The target is a GntR family regulatory protein from Geodermatophilus ruber: MSPPGEGFPGGVPRGTWRSRVKVSGLPGPVVVVAAQLSCFAADDDATDVAMPPVRLLAEAAQIPARVVRRALSALVAAGWVALDTGPGYPVARFCIPRHAGPSPARRRPTPGARR

The starting design is a 67-residue minibinder: QKLSLAELRRMFKNMLKDKDKQAAIIRAMPPKIAKDFIEAYEKNGPEEAFMAAWIALQRADEEEEEQ

Predicted complex (target, then binder):
């Protein structure tokens, strides 16, 4: 039984998330910001990341801060990032929206093009 | 869900392995934060100093943006 559905509330591991973002169809600057955001996660198994300051993402990505803010909003609106902005430190959780890009296969590494 | 201090520290440990990210943090600091960073670096070491700077930058961005 493949477990992709199990990560729904806790997010998706960074490694998997990165691969899916690259084939998501999101605009190039959004993909760049997502990649840079993920670089701040603890490791490839992490399902979330402490939200970097916008100016830090802008420096890391070499993209103006206003573009970074728009990219982050787009990631949230499209369901790729879930933000927890409560009283603690903000955390971005890695999510894959339903029907985003290639389906997880299901199954047997044989059926259809998955990996 | 919100990060505990221990979880935040773990995330910073991996980030500090990346010198390009360290340089980006330093370049992002306004003068006031840079001054506090230098003091924290000397007193508490690089991990604590980068973590404190990150939190200060995040707070400054939030105050500027909304909230």
């Amino acid at each position: 039984m493949s477990p992709p559905g199990e990560g729904f509330p806790g997010g998706v591991p960074r490694g998997t998330w990165r691969s899916r973002v690259k084939v998501s169809g999101l605009p190039g600057p959004v993909v760049v910001v997502a990649a840079q955001l993920s670089c701040f996660a603890a490791d490839d198994d992490a399902t979330d990341v402490a939200m970097p300051p916008v100016r830090l993402l802008a420096e890391a990505a070499q993209i103006p801060a206003r573009v970074v803010r728009r990219a982050l909003s787009a990631l949230v609106a499209a369901g790729w990032v879930a933000l927890d902005t409560g009283p603690g430190y903000p955390v971005a959780r890695f999510c894959i929206p339903r029907h985003a890009g290639p389906s997880p296969a299901r199954r047997r590494p044989t059926p259809g093009a998955r990996r | 869900q919100k990060l505990s201090l221990a979880e935040l520290r773990r995330m910073f440990k991996n980030m500090l392995k990346d010198k390009d990210k360290q340089a980006a943090i330093i370049r992002a600091m306004p003068p006031k934060i840079a001054k506090d960073f230098i003091e924290a670096y000397e007193k508490n070491g690089p991990e604590e100093a980068f973590m404190a700077a990150w939190i200060a930058l995040q707070r400054a961005d939030e105050e500027e943006e909304e909230q």

The site on the target centres on a nonpolar surface formed by Phe40, Ala50 through Pro53, Leu56 and Tyr89, bordered by the charged Arg55, Glu59, Arg69 and Asp84. All structures here, and all gains, losses and ties, are computed rather than measured.

## Round 1: Asn14Met + Ile25Tyr + Asp61Asn

Incorporating Asn14Met + Ile25Tyr + Asp61Asn is predicted to reduce affinity. Binder Asp61 starts with a salt bridge to target Arg55, which asparagine cannot form, and tyrosine may crowd target Leu56. The variant cannot be placed reliably, so both explanations are tentative.

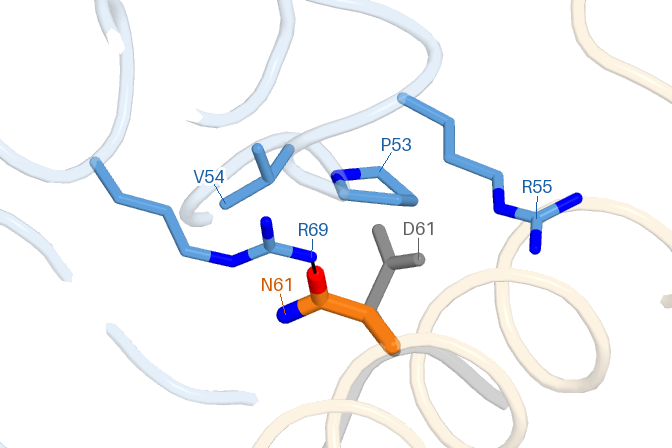
Asp61Asn beside target Val54 and Arg55, with the old side chain gray, the new one orange and target residues blue. Dashes in these pictures mark polar contacts in a single prediction; only those that persist from model to model count as bonds in the text.

## Round 2: Asn14Lys

Taken alone, the Asn14Lys variant is expected to bind about as tightly as the starting design. Lysine keeps the contact with target Ala42 and adds a salt bridge to target Asp43, perhaps too exposed to water to matter. The change is not kept.

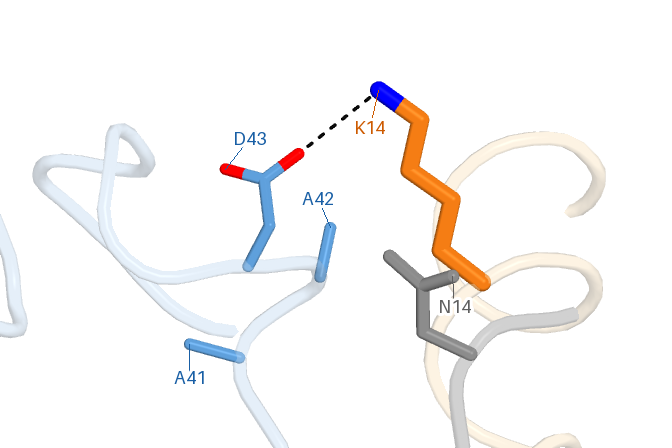
Asn14Lys near target Ala42 and Asp43.

## Round 3: Leu57Met + Asp61Glu

With Leu57Met + Asp61Glu, predicted binding improves, and this becomes the working design. Methionine, like leucine, rests on target Pro53 and Arg55. Glutamate keeps the hydrogen bonds to the backbone of target Val54 and Arg55, but trades the salt bridge for packing against target Pro53 and Val54. Binder Pro30 also meets target Arg55. The longer acid may fit the start of this target helix better, though neither change is tested separately.

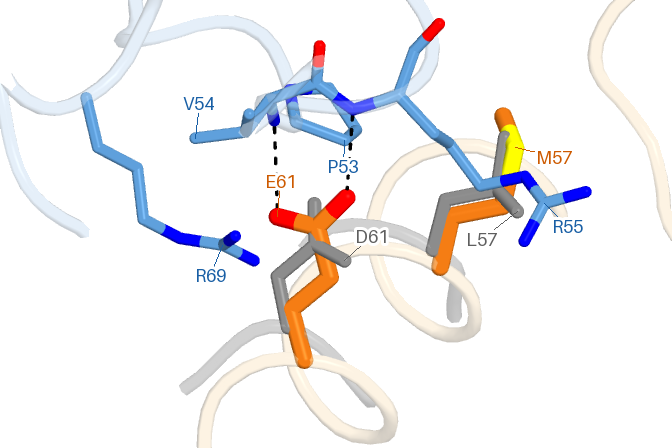
Leu57Met + Asp61Glu with target Pro53, Val54 and Arg55.

## Round 4: Lys21Arg + Arg27Pro

Introducing Lys21Arg + Arg27Pro is expected to lower affinity. Arginine reproduces lysine's contacts with target Cys39 and Phe40. Proline still touches target Glu59 but loses the salt bridge to it and may disturb the binder's second helix, making it the likelier cause.

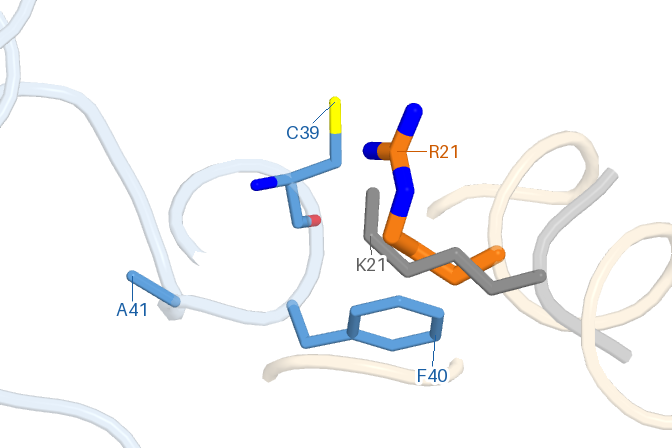
Lys21Arg beside target Cys39 and Phe40.

## Round 5: Gln58Phe

On its own, Gln58Phe is predicted to give far tighter binding than the working design, and it is carried forward. Glutamine lies against target Tyr89 only, whereas phenylalanine also reaches target Met51, Pro53 and Pro90. The ring appears to fill a nonpolar hollow poorly served by a polar amide.

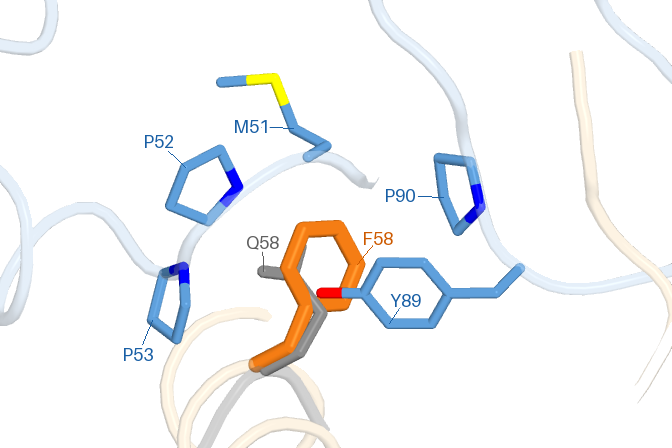
Gln58Phe among target Met51, Pro53, Tyr89 and Pro90.

## Round 6: Lys2Arg + Glu65Ala

Under Lys2Arg + Glu65Ala, modelled binding holds steady, and the pair is set aside. Lysine rests on target Pro87 and Gly88, while arginine here only grazes that region. Alanine gives up a faint contact with target Arg69.

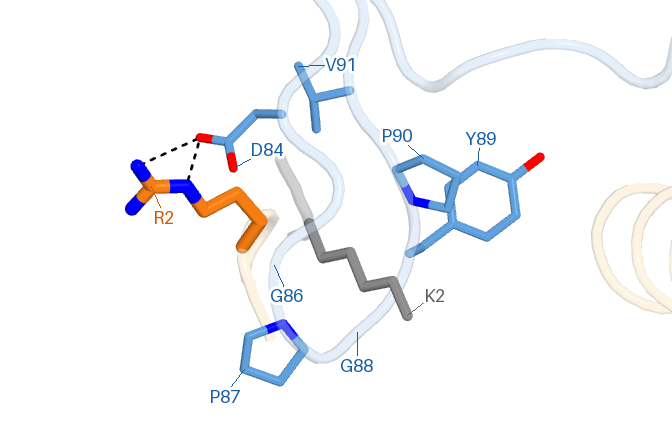
Lys2Arg along the target segment from Asp84 to Val91.

## Round 7: Phe58Met

Incorporating Phe58Met is predicted to reduce affinity. Methionine holds on to target Pro53 and Tyr89 but loses target Met51 and Pro90. Being nonpolar seems insufficient here, and the breadth and rigidity of the ring probably matter too.

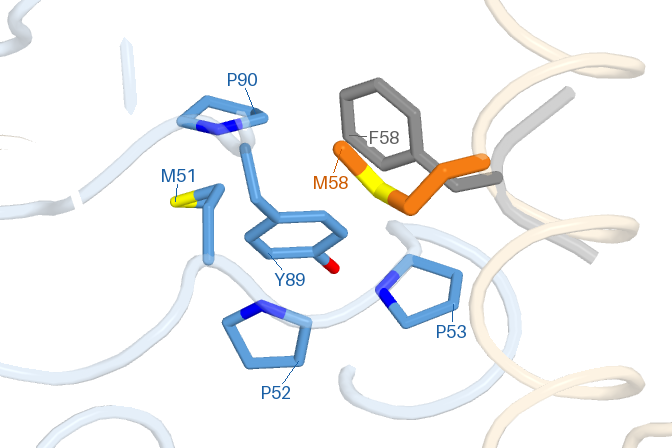
Phe58Met with target Met51, Pro53, Tyr89 and Pro90.

## Round 8: Ala24Leu + Ile25Val

The Ala24Leu + Ile25Val variant is expected to bind about as tightly as the working design, which stands. Alanine only brushes target Leu56 and Glu59; leucine settles against both, plus target Phe40 and Ala60. Valine stays on target Leu56, and binder Glu65 gains contact with target Arg69. The smaller valine might offset a benefit from leucine, but the contacts alone do not explain the tie.

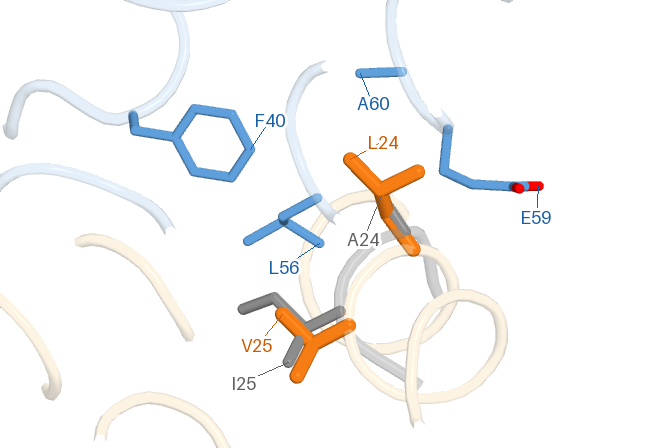
Ala24Leu + Ile25Val facing target Phe40, Leu56, Glu59 and Ala60.

## Round 9: Gln1Phe + Ile25Leu

With Gln1Phe + Ile25Leu, computed binding deteriorates. Phenylalanine lies against target Asp48, Val91 and Arg93, where glutamine made little contact, and its backbone hydrogen-bonds to target Asp84. Leucine remains on target Leu56. Although binder Asn14 and Ala24 gain contacts, binder Ala28 leaves target Leu56 and binder Met57 leaves target Arg55. The binder may be shifting toward the edge of the site at the centre's expense.

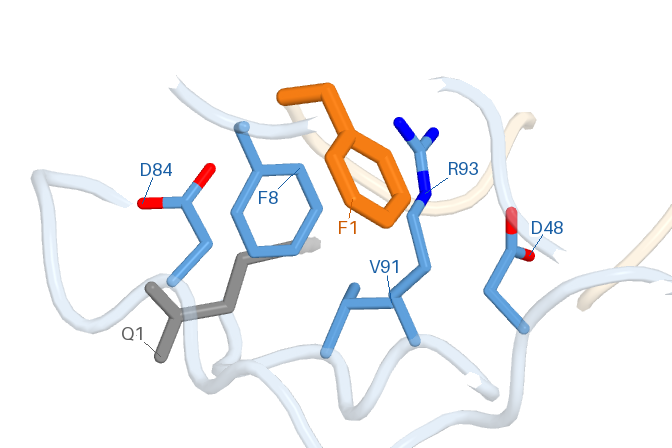
Gln1Phe near target Asp48, Val91 and Arg93, with the old binder laid onto the new pose.

## Round 10: Lys2Arg + Met15Leu

Adding Lys2Arg + Met15Leu is predicted to boost affinity, and both enter the working design. Arginine covers target Gly86 as well as the Pro87 and Gly88 that lysine reached, while leucine replaces methionine against target Phe40. Lys2Arg was also part of the tie in round 6, so the gain cannot be assigned to it alone.

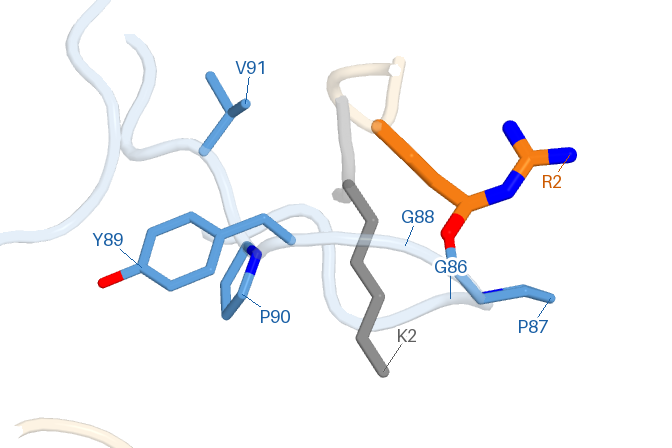
Lys2Arg beside target Gly86, Pro87 and Gly88.

## Round 11: Leu3Asp + Lys21Ala + Phe58Met

The Leu3Asp + Lys21Ala + Phe58Met variant is expected to bind far less tightly than the working design. Aspartate loses leucine's packing on target Ala50 and Val91 and its backbone hydrogen bond to target Tyr89, which binder Ser4 now contacts. Alanine falls short of target Cys39 and Phe40, and methionine again misses target Pro90. Binder Glu7 also approaches the like charge of target Asp48. Several losses probably add up.

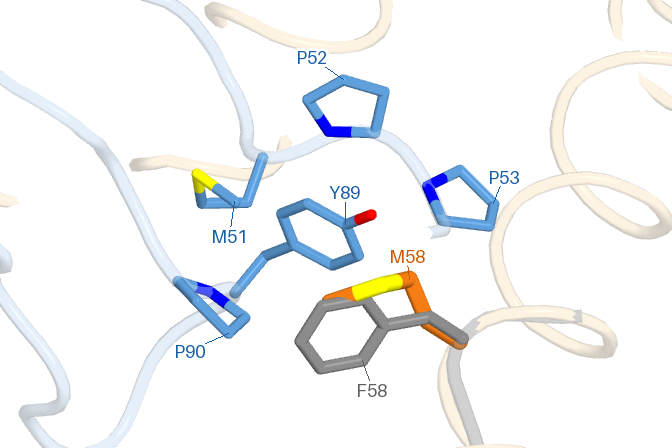
Phe58Met among target Met51, Pro52, Pro53, Tyr89 and Pro90.

## Round 12: Lys21Leu

With Lys21Leu, predicted binding weakens. Leucine still touches target Phe40 but loses both the packing on target Cys39 and the hydrogen bond to its backbone. The position seems to need a long side chain ending in a hydrogen bond donor.

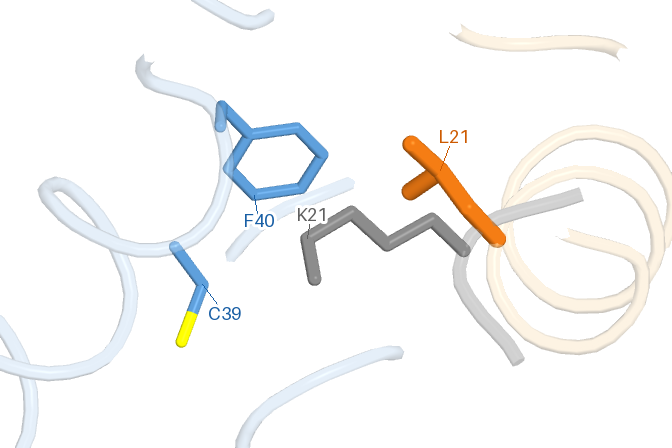
Lys21Leu next to target Cys39 and Phe40.

## Round 13: Met57Gln + Phe58Leu + Glu61Phe

Incorporating Met57Gln + Phe58Leu + Glu61Phe is predicted to cut affinity sharply. All three original residues press on target Pro53, and the variant yields no dependable pose. Plausible causes are added polarity at binder position 57, the missing ring at 58, and a side chain at 61 unable to accept hydrogen bonds from the target backbone.

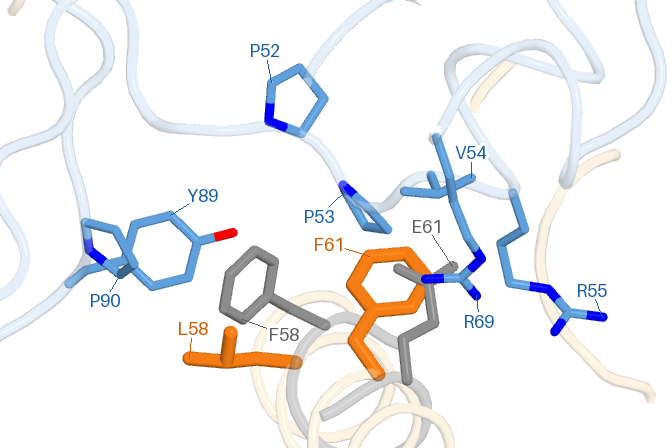
Phe58Leu + Glu61Phe near target Pro53, Val54, Arg55 and Tyr89, with the variant laid onto the earlier design's pose.

## Round 14: Gln1His + Ala24Leu + Glu47Val

The Gln1His + Ala24Leu + Glu47Val variant is expected to bind more tightly than the working design, and replaces it. Leucine again spreads over target Phe40, Leu56, Glu59 and Ala60, this time with binder Ile25 intact. Histidine keeps the backbone hydrogen bond to target Asp84, binder position 47 has no lasting target contact either way, and binder Glu64 gains a salt bridge to target Arg69. Leucine's packing is the most visible explanation, though it is not isolated.

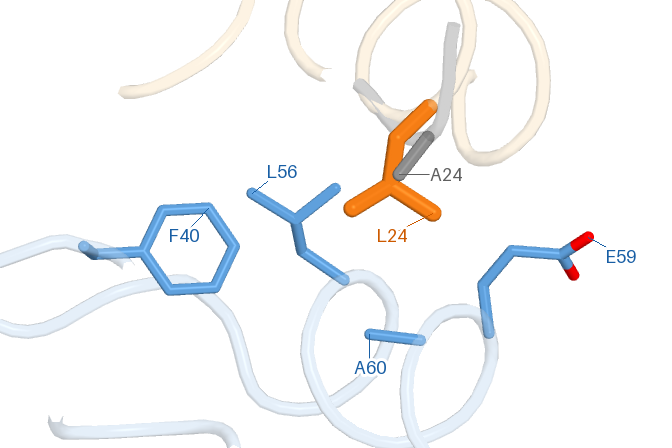
Ala24Leu with target Phe40, Leu56, Glu59 and Ala60.

## Round 15: His1Asn + Ile25Leu + Glu65Gln

With His1Asn + Ile25Leu + Glu65Gln, modelled binding stays level, and none is kept. Asparagine preserves the backbone hydrogen bond to target Asp84, and leucine the contact with target Leu56. Glutamine touches target Arg69 without the former salt bridge, while binder Arg2 gains a hydrogen bond to the backbone of target Tyr89.

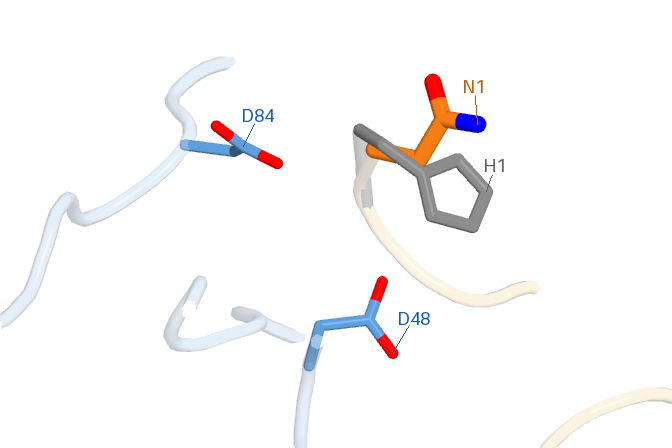
His1Asn near target Asp48 and Asp84.

## Round 16: Glu65Gln

Introducing only Glu65Gln is predicted to leave affinity about the same. Glutamine rests against target Arg69, and the salt bridges to that residue from binder positions 64 and 65 both disappear, suggesting that they contribute little.

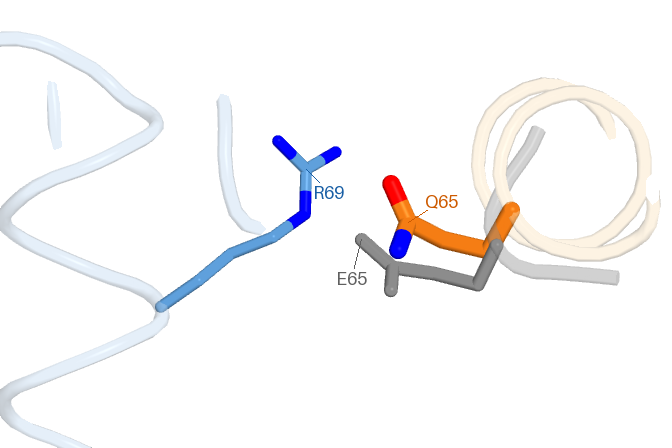
Glu65Gln beside target Arg69.

## Round 17: Glu65Ser

Taken alone, the Glu65Ser variant is expected to bind about as well as the working design, which keeps glutamate. Serine loses the salt bridge to target Arg69 and makes no consistent contact in its place, further evidence that this position is tolerant.

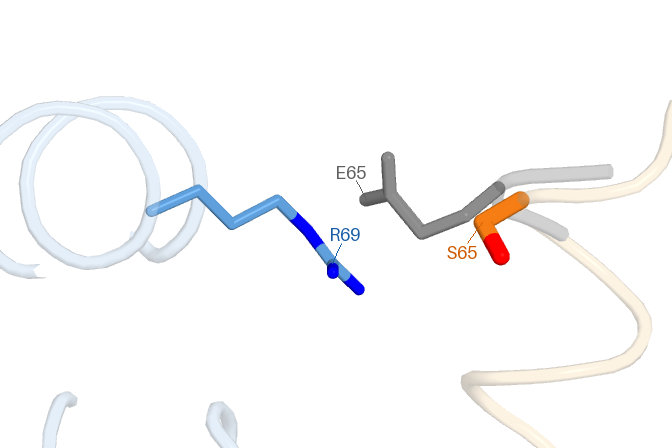
Glu65Ser near target Arg69.

## Round 18: His1Trp + Trp54Phe

With His1Trp + Trp54Phe, predicted binding deteriorates greatly. The new tryptophan keeps the backbone hydrogen bond to target Asp84 and adds packing there. Phenylalanine occupies the same central pocket as binder Trp54 but cannot hydrogen-bond to target Tyr89, and binder Glu64 loses its salt bridge to target Arg69. Losing the larger ring and its hydrogen bond is a likely cause, though an aromatic first residue also featured in round 9's decline.

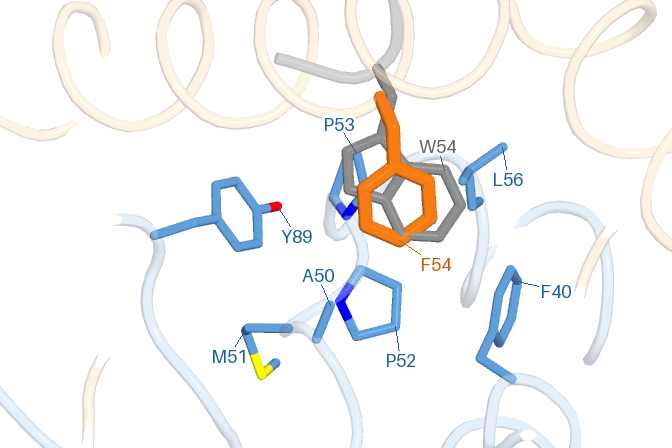
Trp54Phe among target Phe40, Pro52, Pro53, Leu56 and Tyr89.

## The resulting design

The best design comes from round 14 and is predicted to bind far better than the start. It carries Gln1His + Lys2Arg + Met15Leu + Ala24Leu + Glu47Val + Leu57Met + Gln58Phe + Asp61Glu.

Its sequence is: HRLSLAELRRMFKNLLKDKDKQALIIRAMPPKIAKDFIEAYEKNGPVEAFMAAWIAMFRAEEEEEEQ

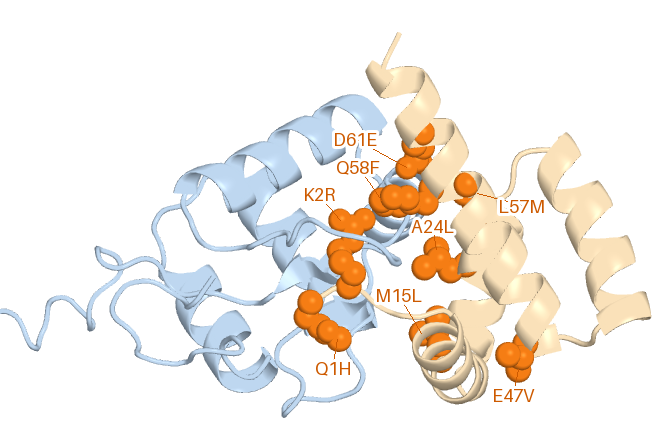
The final complex, with the target pale blue, the binder pale orange and side chains that differ from the start as orange spheres.

## What this target wants

The predictions favor an aromatic core on the binder's fourth helix: Trp54 in the pocket lined by target Phe40, Pro53, Leu56 and Tyr89, and Phe58 spanning target Met51 and Pro90. Phe58 is the best-supported choice, outperforming both glutamine and methionine in single changes. Nearby, the favored binder has nonpolar Met57 and acidic Glu61, which accepts hydrogen bonds from the backbone of target Val54 and Arg55.

On the binder's second helix, the predictions favor a long donor such as Lys21 near target Cys39. Combined changes lend less direct support to binder Leu24 and Ile25 over target Leu56, binder Arg27 opposite target Glu59, and binder Arg2 and Leu3 along the target segment from Asp84 to Val91.

Salt bridges from binder positions 14 and 65 make little computed difference. The changes to avoid in the binder are smaller or nonaromatic replacements at 54 and 58, loss of the donor at 21 and, less certainly, loss of the acid at 61, an acid at 3, proline at 27, or phenylalanine or tryptophan at 1.